User: A phenylalanine juts from one of the target's helices into the site for this 91-residue minibinder. The target is a peptidase A2 domain-containing protein from Thermoproteaceae, possibly just one domain of it.

Target: MPIVRINYAAQNTSPADALRMNGPVITIDVEPASVIWSFAQSRGIILNGAKTVPALIDTGALITAIDRSVLNQLGYPPYGTINLATAGGTVAVPIYLVKLVLFSNVPDPRARIILDNMTIASVDLSTQQYKALIGRDILRNVILIYDGVTGQITVTY

Starting binder: MITKKEFKEILEEFAELAEELGIDISEIIEAIAESFENFFGDDDDDDDDFEDFEFSEDFARWLFRVNGLDPDDSEEMRELMRKLARASRRR

This is the structural model for those sequences.
Amino acid sequence: MPIVRINYAAQNTSPADALRMNGPVITIDVEPASVIWSFAQSRGIILNGAKTVPALIDTGALITAIDRSVLNQLGYPPYGTINLATAGGTVAVPIYLVKLVLFSNVPDPRARIILDNMTIASVDLSTQQYKALIGRDILRNVILIYDGVTGQITVTY
Amino acid sequence: MITKKEFKEILEEFAELAEELGIDISEIIEAIAESFENFFGDDDDDDDDFEDFEFSEDFARWLFRVNGLDPDDSEEMRELMRKLARASRRR
């Protein structure tokens, strides 16, 4: 059973306070979707490797989104666009097919979740510490335990 | 508003047009179709979120360039791009 576990700690704070102050941020890799990587490799083209970024688990987000500067480095364009309604009007959002790897920060090299061939929205997170939002499109398929008492996050499926 | 059926039809037309040029993109198209269902699989979603989905011409061009085809150098490729654009807006 794949498990991602995060024990939050910051200098001179409790894990619970660190989780409250910073939110449920996890480390992820963003890399080319396996089907796209294989398609390119079969033609002698090697796409860029994984980009490691902080991601915020966000139960308030309908869809998973990644900063455009990260997605621009994949080596292939978005496969389409969709329009999203916002308070300021409709915004066209590029969508990519990618592979995500979610990491624990505890010592267990098998403690990771691999989500291949995922549709991901490209958005502007340039002003944020995190570069991705993990939304309910992912969270609907996992058990998420937000342990505010101990300052611990667990994601499993 | 794009239904799951309409989205799959657009993807199938794209795959058929690519096959006419000798390019097998079936695995990519299947992955896109499956991922799109998961991305928007909640029946409670507002249908306005799917309004005006368009396939990326740049993505189609990239797939062809990876296979050594220049999408700007042939009438055949330009016709494929026009067909793809019409399929995206057919909703």

How do they fit together?

Expert: Every structure here is a computed model, and every binding outcome is a prediction drawn from it. That residue, target Phe39, is surrounded by binder Ile23, Ile25, Ile28, Leu63 and Val66. Binder Phe59 and Trp62 cover target Ile36 and Pro77, and a binder strand pairs with the target strand running from Tyr79 to Asn83. Mutations are always in the binder, and each mutant is compared with the current lead, initially this design.

User: How does the mutant with Ile25 to Ala, Phe36 to Tyr and Val66 to Glu compare in affinity?

Expert: It is predicted to fall short. Ala25 no longer reaches target Phe39, and Glu66 keeps target Ile45 but loses Phe39 and Arg43. Tyr36 settles against target Ile95. Thinner nonpolar cover over the target's ring is a plausible cost.

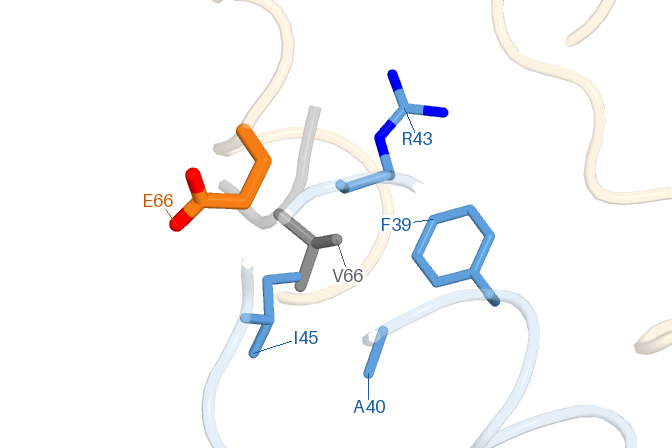
Val66 to Glu beside target Phe39, Arg43 and Ile45, with the old side chain gray, the new one orange and the target's residues blue. Throughout, dashed lines are the polar contacts of just the one model drawn; only those that persist from model to model count as bonds in the text.

User: Do Asp52 to Gln, Glu54 to Gln and Gly68 to Asp leave binding unchanged?

Expert: Yes, essentially unchanged in the prediction. On the binder's strand, Gln54 keeps the backbone hydrogen bond to target Thr81, and Gln52 bonds backbone to backbone with target Asn83. Such pairing can survive a change of side chain. Asp68, in a loop, makes no lasting contact.

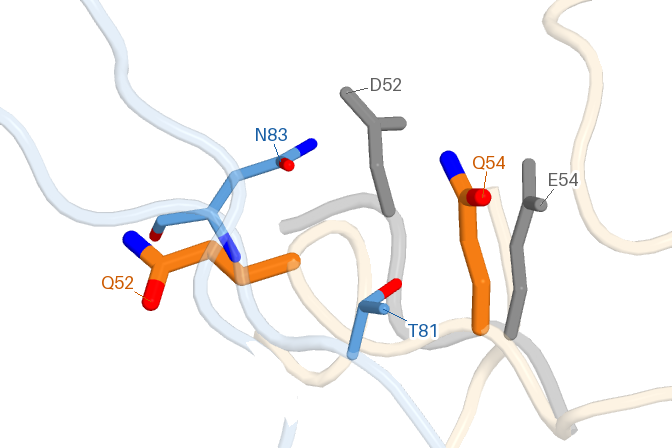
Asp52 to Gln and Glu54 to Gln beside target Thr81 and Asn83.

User: Do Phe55 to Met, Leu63 to Lys and Val66 to Ile improve or worsen binding?

Expert: They are predicted to worsen it sharply. Lys63, in the third helix, still lies against target Phe39 but brings a charge to a greasy surface. The larger Ile66 trades target Arg43 for Ala40 and may crowd the helix. Met55, like its predecessor, only grazes the target.

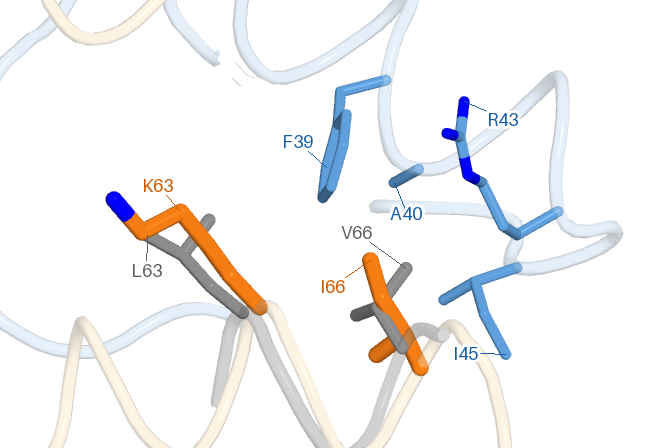
Val66 to Ile and Leu63 to Lys beside target Phe39, Ala40, Arg43 and Ile45.

User: Where do Asp49 to Glu, Asp52 to Arg and Phe55 to His stand against the current lead?

Expert: Below it, by prediction. Asp52 hydrogen-bonds to target Asn83 and rests against it, whereas Arg52 merely brushes the strand, which may loosen that end of the pairing. Loop position 49 stays clear of the target, and 55 stays marginal.

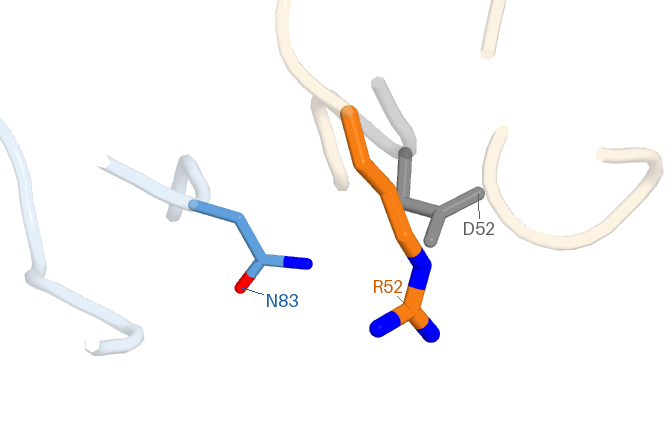
Asp52 to Arg beside target Asn83.

User: Is binding unchanged with Asn38 to Asp, Phe50 to Asn and Val66 to Ala?

Expert: No, predicted binding goes up, and this becomes the current lead. Ala66 keeps target Phe39 while giving up Arg43 and Ile45, and neither Asp38 nor Asn50 makes steady contact. Elsewhere, binder Met1 and Phe7 reach target Thr81 and Tyr79. A smaller residue at 66 may let the binder settle differently, but no mutation can be credited alone.

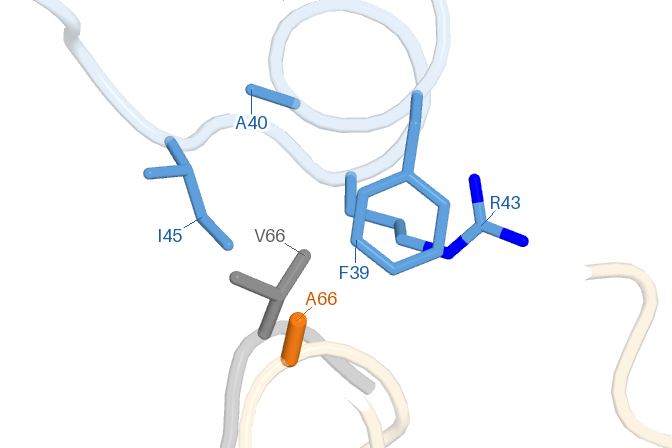
Val66 to Ala beside target Phe39, Arg43 and Ile45.

User: Do Glu54 to Asp, Phe59 to Lys and Leu63 to Ile help or hurt?

Expert: They are predicted to hurt badly, and the mutant has no reliable placement on the target, so its contacts are unknown. In the current lead, Phe59 spans target Ile36, Pro77, Pro78 and Tyr79, a nonpolar patch ill suited to lysine. Changes at 54, by target Thr81, and 63, by target Phe39, may add to the damage.

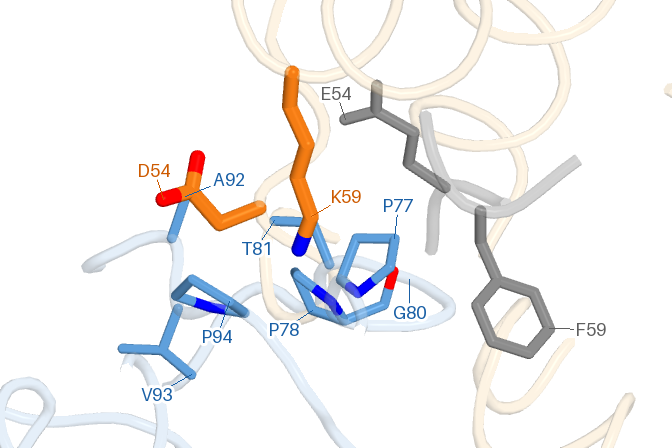
Phe59 to Lys and Glu54 to Asp, laid onto the earlier design's pose, near target Pro77, Pro78 and Thr81.

User: How does the mutant with Ile28 to Met, Ser35 to His and Glu54 to Asn measure up?

Expert: Its predicted affinity falls far short. Ser35, in the second helix, hydrogen-bonds to target Thr119; His35 loses that link and leans on target Asn117 and Met118. The spot may be too tight for a ring. Met28 retains the old contacts, and Asn54 keeps its backbone bond but no longer rests on target Thr81.

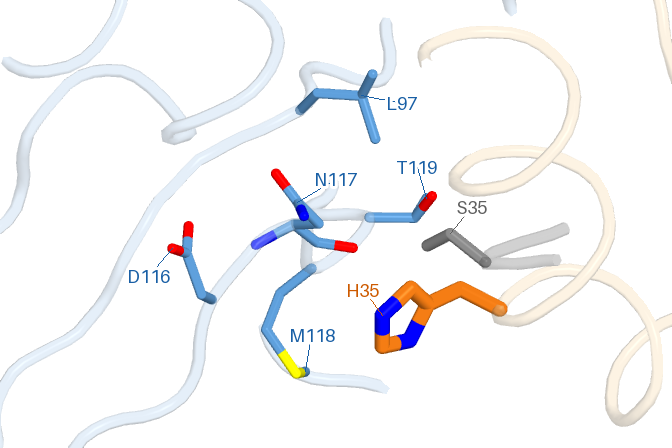
Ser35 to His beside target Asn117, Met118 and Thr119.

User: Do Met1 to Phe, Glu27 to Gln and Asn67 to Tyr leave binding where it is?

Expert: Yes, the prediction is about level. Phe1 adds target Ile82 to its contacts with Thr81 and Asn83. Tyr67 exchanges a hydrogen bond to target Arg43 for contact with Phe39, and Gln27 still skims target Val35. Extra aromatic surface at these edges brings no evident gain.

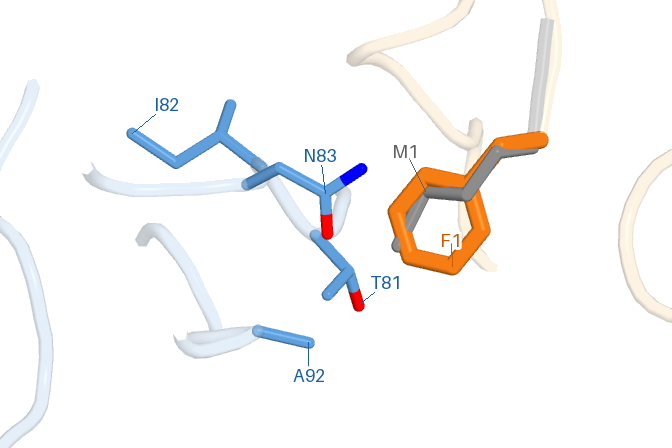
Met1 to Phe beside target Thr81, Ile82 and Asn83.

User: Is binding better or worse with Ile25 to Leu, Glu54 to His and Phe59 to Gln?

Expert: Much worse, in the model. Gln59 keeps target Pro77 and Tyr79 but loses Ile36 and Pro78, while Leu25 holds target Phe39 and His54 preserves the backbone pairing. As with lysine, a polar side chain seems a poor substitute for the ring at 59, although 54 changes in both mutants too.

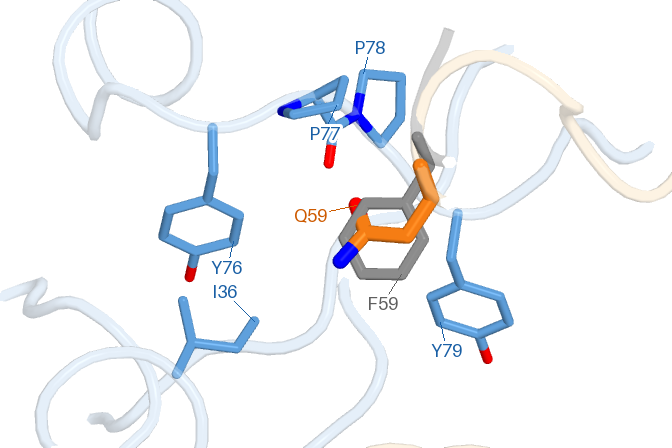
Phe59 to Gln beside target Ile36, Pro77, Pro78 and Tyr79.

User: How do Phe40 to His, Phe55 to Trp and Asp58 to Glu compare with the current lead?

Expert: They are expected to bind less well. His40 loses the loop's contact with target Ile82. Trp55 hardly meets target Tyr79 and Gly80 despite its size, and Glu58 stays on target Pro77. Binder Met1 and Phe7 also disengage, so the cause is hard to locate.

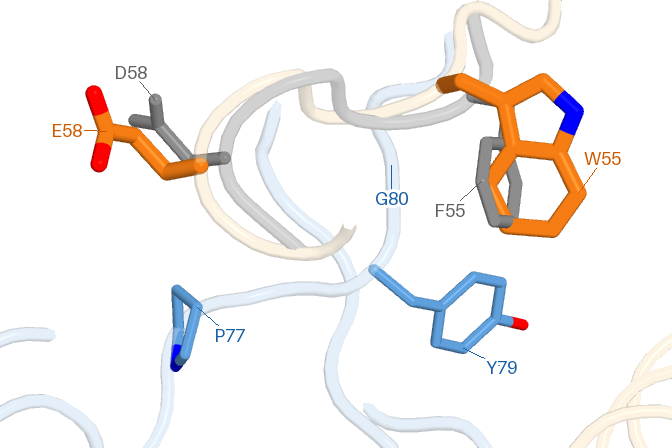
Phe55 to Trp and Asp58 to Glu beside target Pro77, Tyr79 and Gly80.

User: Does binding hold steady with Phe39 to Tyr, Asp52 to Asn and Ser56 to Asp?

Expert: No, predicted binding goes down. Binder Tyr39 keeps target Ile63, Ile82 and Thr119, but brings a hydroxyl into largely nonpolar surroundings. Asn52 loses the backbone pairing with target Asn83, and Asp56 loses serine's hydrogen bond to the backbone of target Pro78. Any of these could contribute.

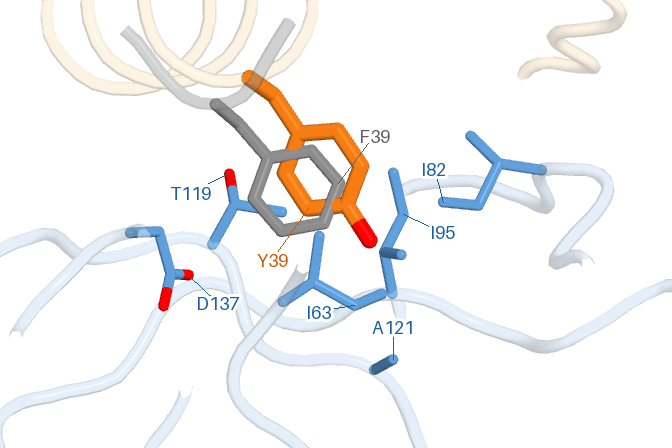
Binder Phe39 to Tyr beside target Ile63, Ile82 and Thr119.

User: Do Ile28 to Leu, Phe40 to Ala and Ala66 to Gly improve or worsen binding?

Expert: Neither; the prediction looks neutral. Leu28 holds target Ile36 and Phe39 but drops Val35, Ala40 leaves target Ile82, and Gly66 only skims the target's helix. New contacts, from binder Phe39 to target Ile95 and binder Trp62 to target Ile45, may compensate. The ring at 40 appears dispensable here.

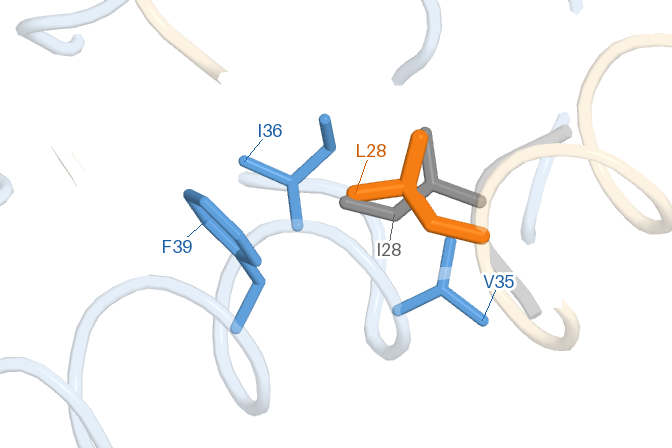
Ile28 to Leu beside target Val35, Ile36 and Phe39.

User: How does the mutant with Phe36 to Ile, Glu54 to Ala and Leu84 to Ile compare?

Expert: It is predicted to outperform the current lead, and takes its place. Binder Ile36 sits against target Thr119, which the phenylalanine only grazes. Ala54 keeps the backbone bond to target Thr81, and Ile84 makes no steady contact. Binder Ile32 gains target Leu97, and the inherited Asp38 forms a salt bridge with target Arg140. The second helix may seat better, though Ser35 loses its bonds to the target's backbone.

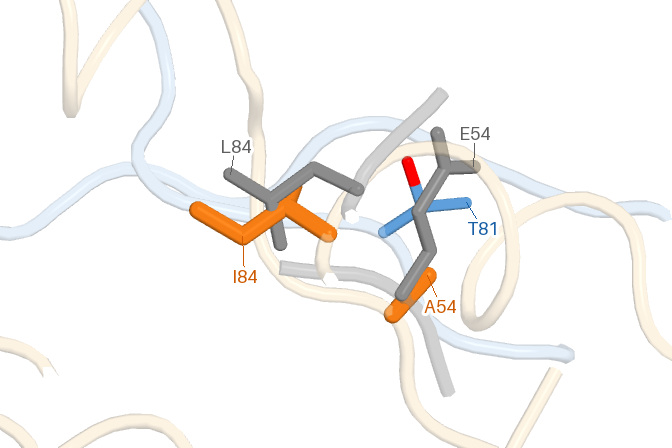
Glu54 to Ala and Leu84 to Ile, with target Thr81 drawn.

User: Do Ser35 to Lys, Ala54 to Gly and Leu63 to Asp leave binding unchanged?

Expert: No, it is predicted to drop. Lys35 loses the hydrogen bond to target Thr119, Asp63 sets a charge against target Phe39, and the salt bridge to target Arg140 disappears. Gly54 still pairs with target Thr81, though glycine's flexibility may weaken the strand.

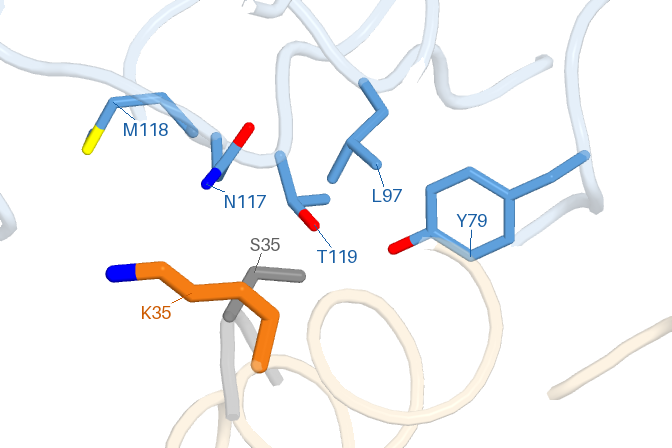
Ser35 to Lys beside target Asn117, Met118 and Thr119.

User: Do Ala31 to Val, Phe53 to Arg and Phe59 to Leu strengthen or weaken binding?

Expert: They weaken it, by prediction. Leu59 is nonpolar yet loses target Ile36 and Pro78, as glutamine does, suggesting that the ring's breadth matters. Arg53 gives up the strand's hydrophobic contact with target Ile82. Val31 adds target Leu97, but its neighbor Ile32 loses it.

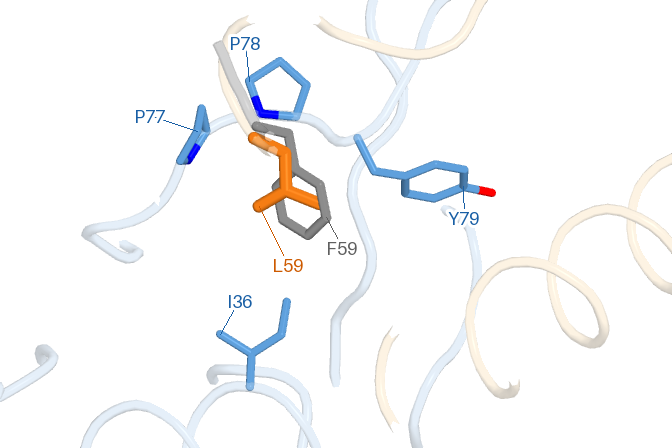
Phe59 to Leu beside target Ile36, Pro77, Pro78 and Tyr79.

User: How do Ser35 to Asp, Trp62 to Arg and Ala66 to Gly fare against the current lead?

Expert: They fall short in the prediction. Trp62 covers target Ile36, Phe39, Tyr76 and Pro77, while Arg62 keeps only Pro77. Asp35 still hydrogen-bonds to target Thr119, but the Arg140 salt bridge goes. Gly66 trades target Phe39 for a backbone bond to Arg43. Since that glycine also appears in a neutral mutant, suspicion falls mainly on the lost tryptophan, with Asp35 also possible.

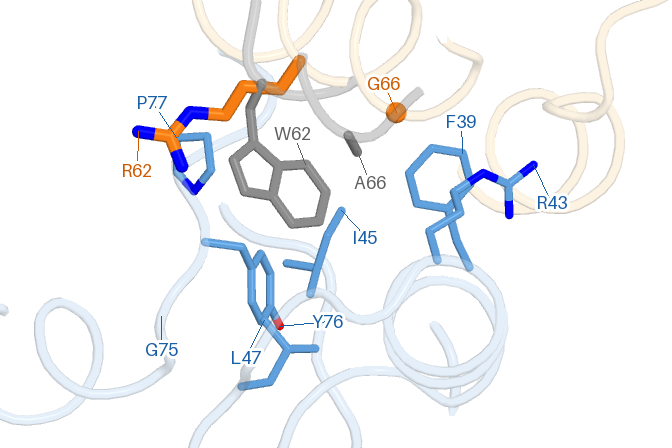
Trp62 to Arg and Ala66 to Gly beside target Phe39, Arg43, Tyr76 and Pro77.

User: Which design is best overall, and what does this target want?

Expert: The best carries Asn38 to Asp, Phe50 to Asn and Val66 to Ala, together with Phe36 to Ile, Glu54 to Ala and Leu84 to Ile. It is predicted to bind far better than the start, with a confidently modeled interface.

Final binder: MITKKEFKEILEEFAELAEELGIDISEIIEAIAESIEDFFGDDDDDDDDNEDFAFSEDFARWLFRANGLDPDDSEEMRELMRKIARASRRR

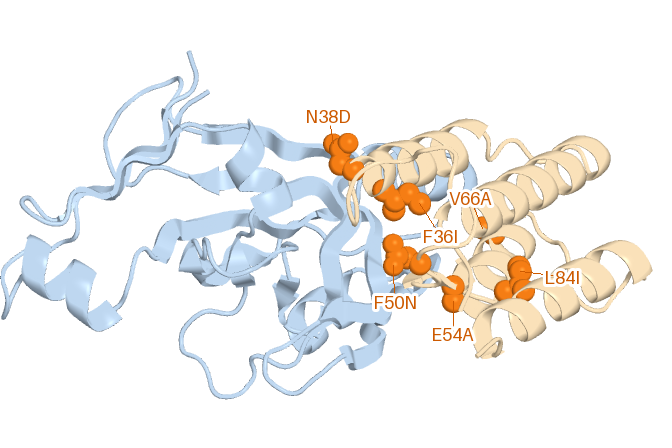
The final complex, with the target pale blue, the binder pale orange and side chains that differ from the start as orange spheres.

Because the mutations come in groups, each preference is an inference. The predictions favor broad aromatics at binder 59 and 62 over target Ile36 and Pro77, and nonpolar residues around target Phe39: isoleucine or leucine at 28, leucine at 63 and something small at 66. They favor phenylalanines at binder 39 and 53 against target Ile82, and backbone pairing along target Tyr79 to Asn83, with Asp52, Ala54 and Ser56 in the binder's strand. In the second helix, they favor a compact Ser35 and Ile36 at target Thr119, with Asp38 facing target Arg140.

They disfavor charges at binder 53, 62 and 63, a polar or smaller residue at 59, and bulk at 35 or 66. Larger rings at the fringe, at binder 1, 55 and 67, bring no predicted benefit.